# Changing a nanobody against a DUF4843 protein

The surface this nanobody covers is made mostly of loops, with short stretches of strand and helix, and it mixes aromatic and aliphatic side chains with charges of both signs. It belongs to a DUF4843 domain-containing protein from Bacteroidales, of which the sequence may be one domain. Every structure and binding outcome here comes from computation, with nothing measured.

Target: MKKMTIILSFLTCVLLSSTCEKDKDKHDLIMFTNNSSELIYVRGSWEYPDTAINFSNPALAGDFYKVAANTSDDPLRLQDTYEGRFEQFEKVMVFVFDAQVLETTPWDTVKAKYLVLKRYDLSLQDLESMNWTITYP

Starting nanobody: EVQLVESGGGLVQPGGSLRLSCAASGYIFSDYIMGWYRQAPGKGREFVAAINFIDRTNYADSVKGRFTISRDNSKNTVYLQMNSLRAEDTAVYYCAADHAWRRGSLYWGQGTQVTVSS

Predicted starting complex, target first:
């Protein structure tokens, strides 16, 4: 009786997964809360385990990567889902840069000296345990 | 690989309007940010406007309220509608495509000249 109930619940979930359960259980966003007094840039990367700065300067995209002091923002929003991305990737890396440094220092120098305030290397399980929110610092 | 071709530049009087187009060929990942940049003679290249894959936009302060970036995914084309043009808008305008999440995917067009002169 109890085993049959579990099987029925599983079959019901599979049959309905395309419309209801999928949307509730999927995430297109990691919320980023900047609890510091400084303007920062926040940039995601799927190049883990390569921790080098291999991407273009976040300051070139206007305000898309900026997170103001004492605010929350969504610079890490996807068009699809993080759950889908984690089928292909082990971890997402999230890089935090000081905005004054990024805006006044040649990008090659930022890369060569690794002028990163913080980097998070997050698995799907890490994000679930963090309730899909990064609080910096 | 992505190739970008700008068009729509020209000579226009102050207060006039132009619409720039950037046609992309090749594969455009859903993660691309498309942007417009400009370079006046003797100056560095500066940010003008950008649009991301969910149609969020942002603008340089100097163009807010006058310029509008948009895209048509069915044509793989990004537009810059430029209204209330001023002499200081004179520059070569470049389209750019940048992968928001991966390495080494910044692409530039050849540029189109915009001249605002009476």
């Amino acid at each position: 009786m109890k085993k049959m109930t579990i099987i029925l619940s599983f079959l019901t979930c599979v049959l309905l997964s395309s419309t209801c359960e999928k949307d509730k259980d999927k995430h297109d966003l990691i919320m980023f809360t900047n609890n510091s007094s400084e303007l920062i840039y926040v940039r995601g990367s799927w190049e883990y385990p390569d921790t080098a700065i291999n991407f273009s300067n976040p300051a070139l995209a206007g305000d898309f990567y900026k997170v103001a002091a004492n605010t929350s923002d969504d610079p890490l929003r996807l068009q699809d889902t993080y759950e889908g991305r984690f089928e292909q990737f082990e971890k997402v890396m999230v890089f935090v840069f000081d905005a004054q440094v990024l805006e006044t220092t040649p990008w090659d120098t930022v890369k060569a000296k690794y002028l990163v305030l913080k980097r998070y290397d997050l698995s799907l399980q890490d994000l679930e345990s963090m309730n899909w929110t990064i609080t910096y610092p | 690989e992505v190739q970008l071709v700008e068009s729509g530049g020209g000579l226009v009087q102050p207060g006039g309007s132009l619409r720039l187009s950037c046609a992309a060929s090749g594969y455009i990942f859903s993660d691309y940010i498309m942007g417009w940049y400009r370079q006046a003679p003797g100056k560095g290249r500066e940010f003008v406007a950008a649009i991301n894959f969910i149609d969020r936009t942002n603008y340089a302060d100097s163009v807010k309220g006058r310029f509008t970036i948009s895209r048509d995914n069915s044509k793989n084309t990004v537009y810059l509608q430029m209204n209330s043009l001023r002499a200081e808008d004179t520059a070569v305008y470049y389209c750019a495509a940048d992968h928001a999440w991966r390495r080494g995917s910044l692409y530039w067009g050849q540029g189109t000249q915009v001249t605002v002169s009476s």

Numbering is sequential along each chain and follows no antibody scheme. All changes are in the nanobody, whose binding loops are CDR1, CDR2 and CDR3. Each mutant is built on and compared with the working design, the best so far.

## Asparagine 52 to aspartate

Q: Asn52, in CDR2, rests against target Phe64. What does a negative charge do here?

A: Predicted binding is stronger, and this mutant becomes the working design. Asp52, nearly identical in shape, still meets target Phe64. In CDR3, Gly104 gains a backbone hydrogen bond with target Asn54, while Arg102 packs less against target Glu47. The local contacts do not explain the gain.

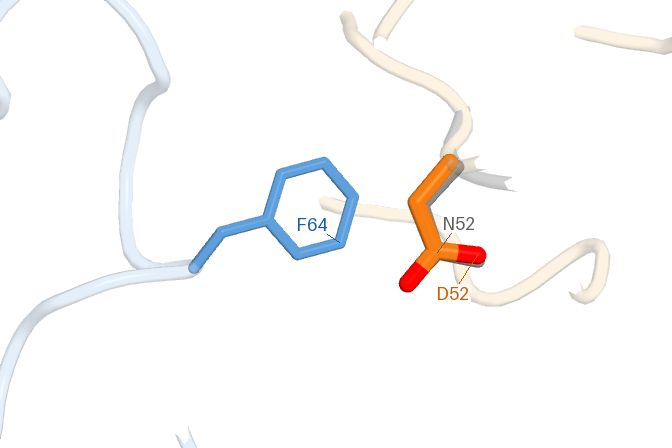
Asparagine 52 to aspartate beside target Phe64, with the old side chain gray, the new one orange and the target blue. The close-ups each come from a single predicted structure, whose polar contacts are dashed; the discussion ignores those that don't recur across predictions.

## Alanine 50 to phenylalanine, tryptophan 101 to tyrosine, serine 105 to threonine

Q: Ala50 in CDR2 contacts target Phe64. In CDR3, Ser105 grazes target Ser56, and Trp101 lies against target Gly44, Trp46, Leu76, Leu78 and Tyr82. How do the three changes fare?

A: The calculation strongly disfavors them and finds no reliable pose. Phenylalanine may crowd position 50, or tyrosine may underfill the tryptophan's site.

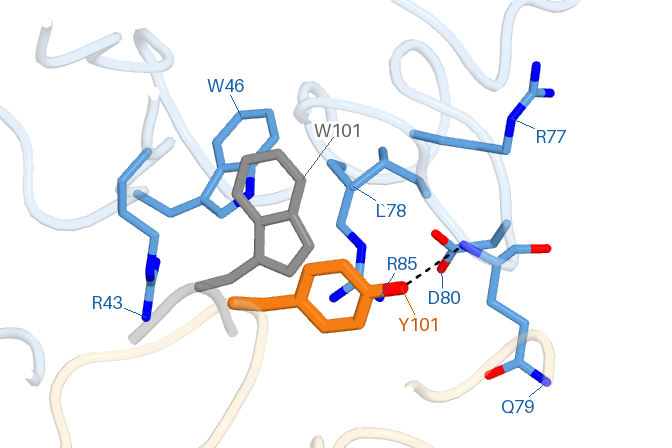
Tryptophan 101 to tyrosine, with target residues including Trp46 and Leu78.

## Phenylalanine 29 to isoleucine, arginine 102 to leucine

Q: Phe29 in CDR1 has no consistent target contact. Arg102 in CDR3 forms a salt bridge with target Glu47 and leans on target Phe89. Do aliphatic replacements suit them?

A: Predicted binding is much weaker. Ile29 stays off the target, Leu102 only brushes target Trp46 and Glu47, and Asp31 loses its salt bridge to target Arg85. Removing the arginine's charge is a plausible cause, though position 29 could contribute by reshaping CDR1.

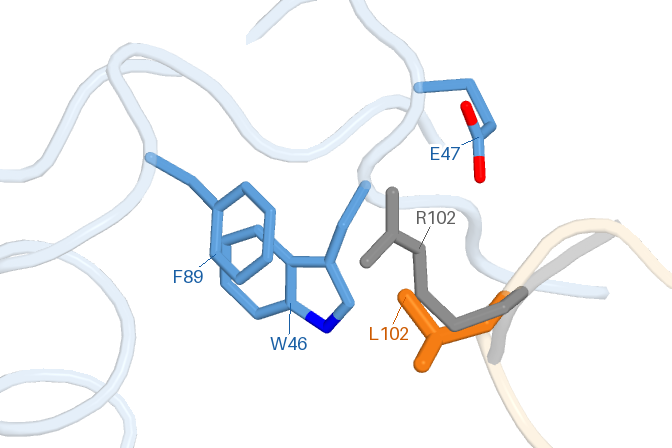
Arginine 102 to leucine near target Trp46, Glu47 and Phe89.

## Isoleucine 51 to tyrosine, aspartate 52 to phenylalanine, arginine 103 to asparagine

Q: In CDR2, Ile51 skims target Phe64 and Asp52 rests on it. Arg103 in CDR3 forms salt bridges with target Glu47 and Asp50. What comes of adding two rings and removing that positive charge?

A: This mutant comes out far behind in the prediction, without a dependable placement. Asparagine cannot form salt bridges, and the rings may overcrowd CDR2; either could be responsible.

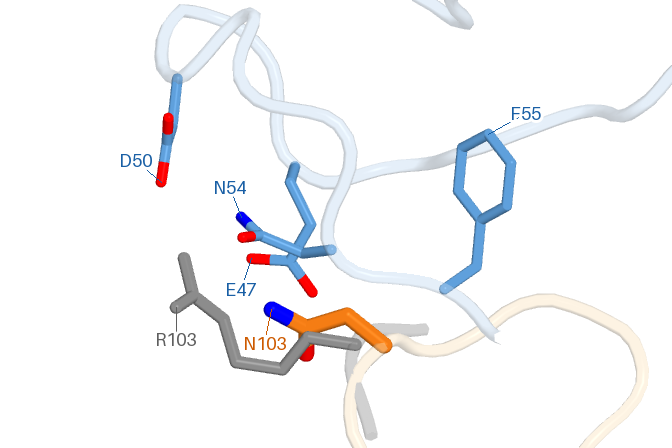
Arginine 103 to asparagine near target Glu47, Asp50 and Asn54.

## Aspartate 98 to leucine

Q: Asp98, early in CDR3, hydrogen-bonds to target Ser56. How does a hydrophobic side chain compare?

A: The change is computed to be unfavorable. Leu98 reaches target Leu60, but Trp101 loses its backbone hydrogen bond with target Trp46, and Arg102 its salt bridge with target Glu47. In this sequence, the new packing seems to come at the cost of shifting the loop.

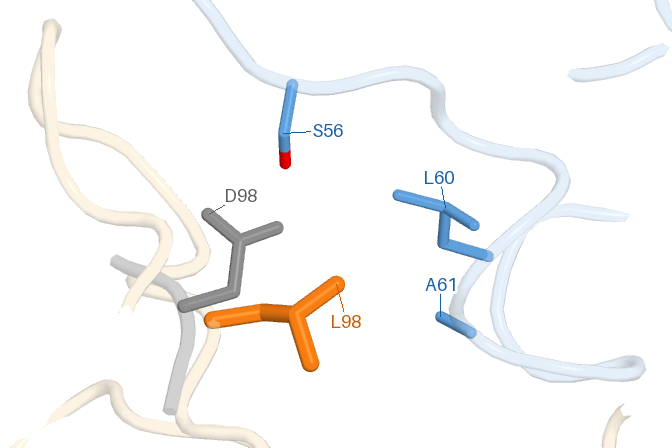
Aspartate 98 to leucine near target Ser56, Leu60 and Ala61.

## Aspartate 98 to glycine

Q: What if Asp98, with its bond to target Ser56, has no side chain at all?

A: Predicted binding is far weaker, and the pose becomes uncertain. Glycine offers neither aspartate's hydrogen bond nor leucine's packing, and its flexibility may loosen CDR3.

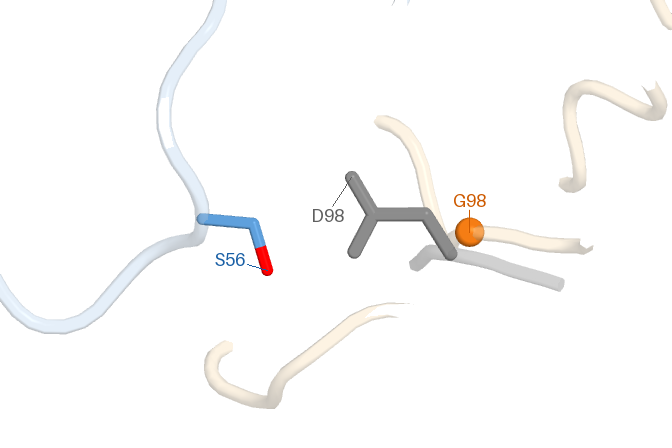
Aspartate 98 to glycine beside target Ser56.

## Arginine 56 to asparagine, tryptophan 101 to serine, arginine 103 to lysine

Q: Arg56 in CDR2 pairs with target Asp74 while lying against the like-charged target Arg77. In CDR3, Trp101 covers the patch around target Trp46, and Arg103 pairs with target Glu47 and Asp50. Will smaller polar residues serve?

A: They are heavily disfavored by the calculation, which yields no trustworthy complex. Lysine keeps its charge, so the lost ring and the lost charge at 56 are likelier causes, though neither is isolated.

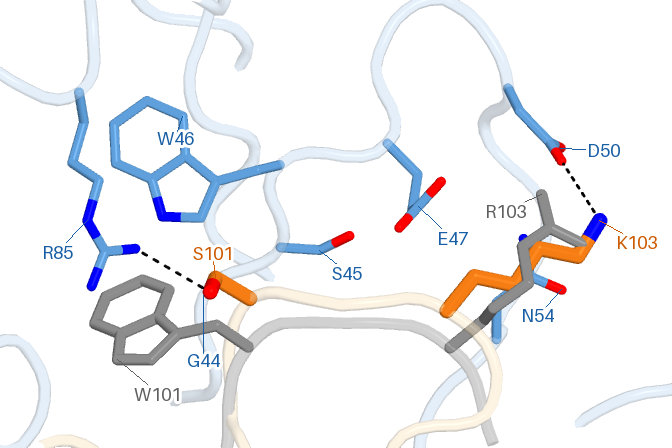
Tryptophan 101 to serine and arginine 103 to lysine near target Trp46, Glu47 and Asp50.

## Arginine 56 to histidine, threonine 57 to tyrosine, tryptophan 101 to serine

Q: In CDR2, Arg56 bridges to target Asp74, and Thr57 lightly touches target Phe64. What happens when they gain rings and Trp101 gives up its own beside target Trp46?

A: The mutant falls well behind in the prediction, with no convincing pose. Serine probably leaves a hydrophobic patch uncovered, and mostly neutral histidine is a poor partner for aspartate.

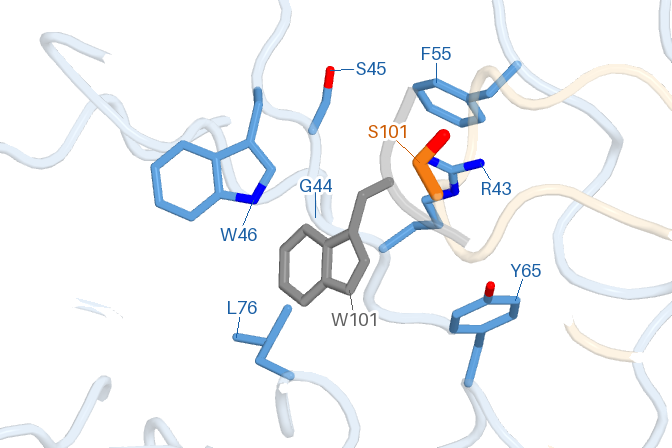
Tryptophan 101 to serine, overlaid on the working design's pose, near target Gly44, Trp46 and Leu76.

## Tryptophan 101 to proline, arginine 102 to lysine

Q: At the center of CDR3, Trp101 packs and makes a backbone hydrogen bond with target Trp46, and Arg102 pairs with target Glu47. What is the effect of changing both?

A: The pair is computed to be very unfavorable, and no clear binding mode emerges. Proline lacks both the large ring and a backbone NH, making it the likelier cause, although lysine may contribute.

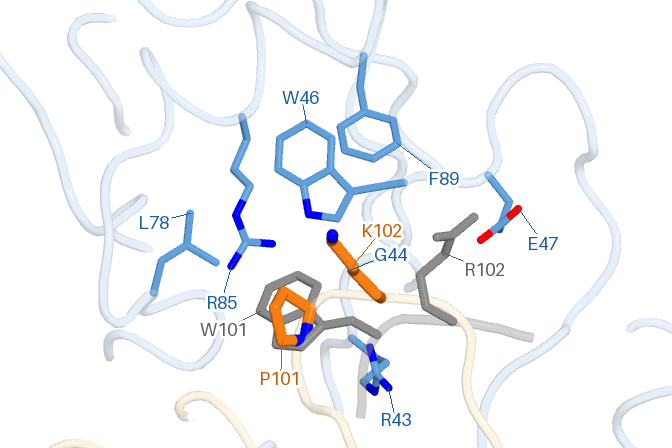
Tryptophan 101 to proline and arginine 102 to lysine near target Trp46, Glu47 and Phe89.

## Serine 30 to aspartate, alanine 100 to asparagine

Q: Ser30 in CDR1 grazes target Gln79, and the backbone of Ala100 in CDR3 hydrogen-bonds to target Arg43. How do larger polar residues do?

A: Predicted binding is considerably weaker. Asp30 settles against target Gln79, but Ile54 loses contact with target Gln79 and Arg77. Asp98 gains a salt bridge to target Arg43, while positions 99 and 100 lose their backbone bonds to it. The added bulk may displace neighbors at either site.

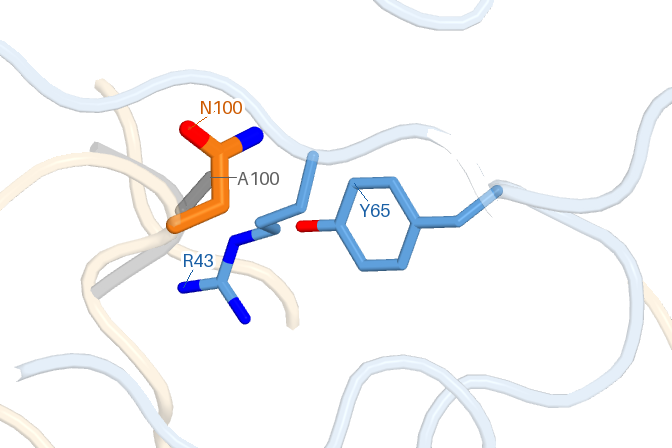
Alanine 100 to asparagine near target Arg43 and Tyr65.

## Isoleucine 54 to leucine

Q: Ile54 in CDR2 sits against target Arg77 and Gln79. Does moving its branch point matter?

A: The calculation disfavors the change. Leu54 keeps only target Arg77. Ser30 gains a hydrogen bond to target Gln79, but CDR3 loses contacts with target Tyr82 and Asn54. Isoleucine's shape apparently fits better.

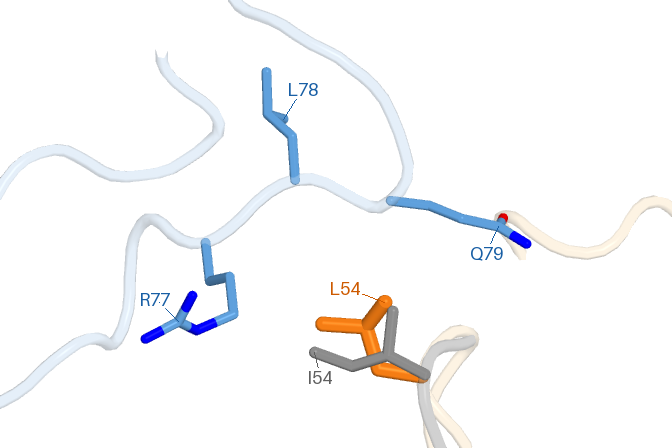
Isoleucine 54 to leucine near target Arg77, Leu78 and Gln79.

## Aspartate 31 to tryptophan, isoleucine 51 to tyrosine, arginine 56 to aspartate

Q: Asp31 in CDR1 pairs with target Arg85. In CDR2, Ile51 skims target Phe64, and Arg56 pairs with target Asp74, close to target Arg77. What follows from two rings and a reversed charge?

A: Predicted binding drops sharply, leaving no credible pose. Asp56 might suit target Arg77 but could repel target Asp74. The bulky rings may also interfere.

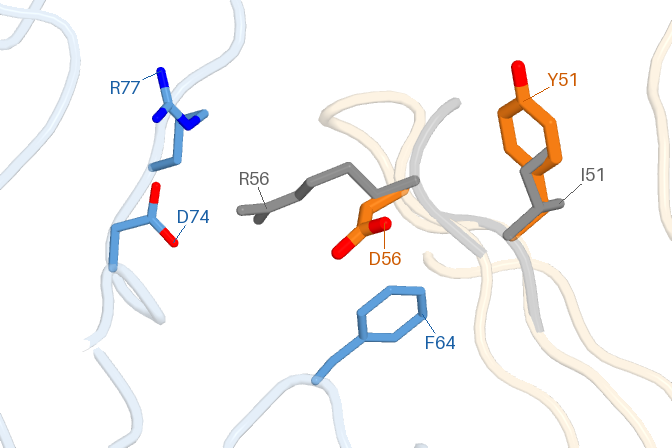
Arginine 56 to aspartate and isoleucine 51 to tyrosine, overlaid on the working design's pose, near target Phe64, Asp74 and Arg77.

## Serine 30 to glycine, phenylalanine 53 to proline

Q: Ser30 in CDR1 grazes target Gln79, while Phe53 in CDR2 spreads across target Arg77, Leu78 and Gln79. What does trimming both do?

A: This mutant comes out ahead in the prediction and becomes the working design. The Gly30 backbone hydrogen-bonds to target Gln79, which Pro53 only brushes. Glycine may allow a closer approach, and proline may stiffen CDR2, but their shares cannot be separated.

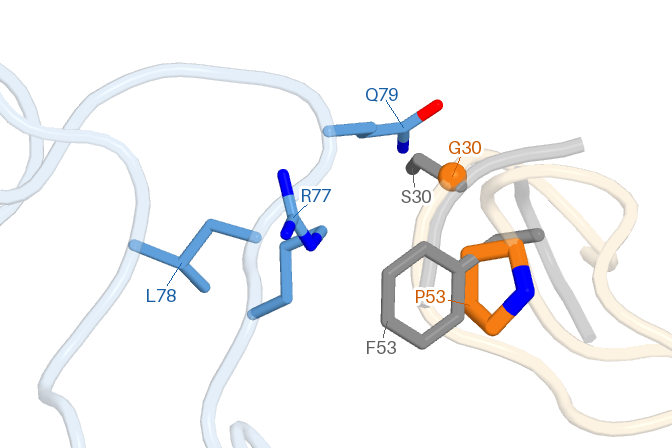
Phenylalanine 53 to proline and serine 30 to glycine near target Arg77, Leu78 and Gln79.

## Phenylalanine 29 to asparagine, aspartate 98 to leucine, leucine 106 to proline

Q: Phe29 in CDR1 stays off the target. In CDR3, the Asp98 side chain and Leu106 backbone both hydrogen-bond to target Ser56. How does this combination fare?

A: It is favored by the calculation and is carried forward. Asn29 lightly meets target Gln79, Leu98 packs against target Leu60 and Ala61, and Pro106 rests on target Ser56. The Ala100 backbone switches from target Arg43 to Tyr65.

Leu98 alone was computed to be unfavorable, so context appears to matter. Pro106 may shape the loop to accommodate it, but positions 29, 30 and 53 also differ from that earlier mutant.

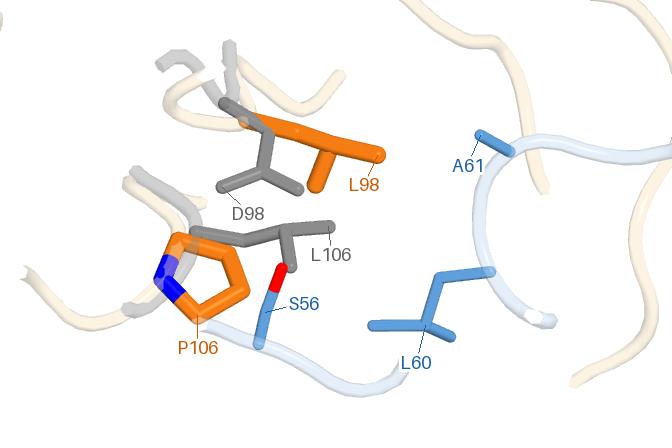
Aspartate 98 to leucine and leucine 106 to proline near target Ser56, Leu60 and Ala61.

## Aspartate 31 to phenylalanine

Q: Asp31 in CDR1 forms a salt bridge with target Arg85. What happens with an uncharged ring instead?

A: Predicted binding is about the same, so Asp31 stays. Phe31 finds no lasting contact, suggesting that the salt bridge adds little here.

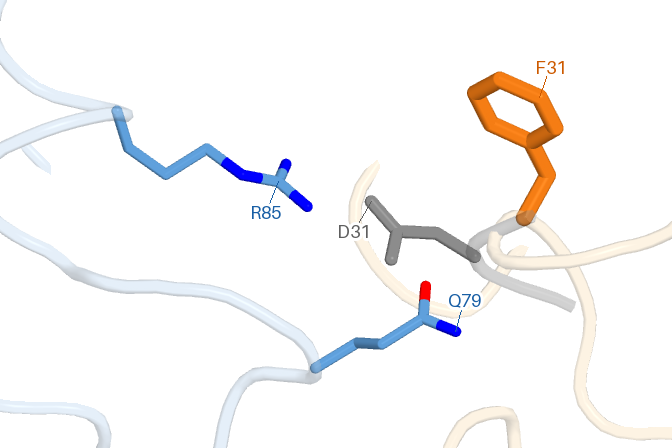
Aspartate 31 to phenylalanine near target Gln79 and Arg85.

## The resulting design

The best design carries Asn29, Gly30, Asp52, Pro53, Leu98 and Pro106. It comes out far ahead of the start in the prediction, with a confidently modelled interface.

Final nanobody: EVQLVESGGGLVQPGGSLRLSCAASGYINGDYIMGWYRQAPGKGREFVAAIDPIDRTNYADSVKGRFTISRDNSKNTVYLQMNSLRAEDTAVYYCAALHAWRRGSPYWGQGTQVTVSS

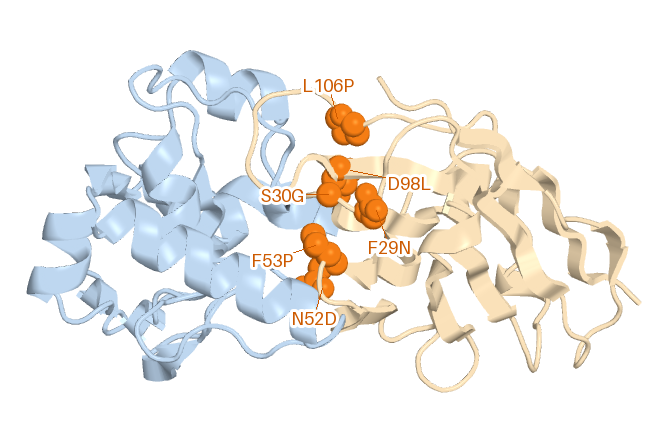
The final complex, with the target pale blue, the nanobody pale orange and the changed side chains as orange spheres.

## What this target wants

The predictions favor a CDR3 with a large aromatic, Trp101, against target Trp46, Leu76, Leu78 and Tyr82, followed by Arg102 and Arg103 facing target Glu47 and Asp50. Every mutant altering these three fell far behind, though each carried several changes. Hydrophobic Leu98 beside target Leu60 is favored only in combination, here with changes including Pro106.

In the modelled interface, Ile33, Ala50, Asp52 and Asn58 surround target Phe64, while framework Tyr37 and Phe47 cover target Leu60 to Gly62. Arg56 supplies a positive partner for target Asp74. Near target Gln79, the predictions favor branched Ile54 and the compact pair Gly30 and Pro53, while position 31 tolerates losing its charge.

The calculations argue against glycine at 98 and leucine at 54. Less directly, they caution against rings at 50 to 52, larger polar residues at 30 and 100 together, and removing the positive charges that face the target's acidic side chains.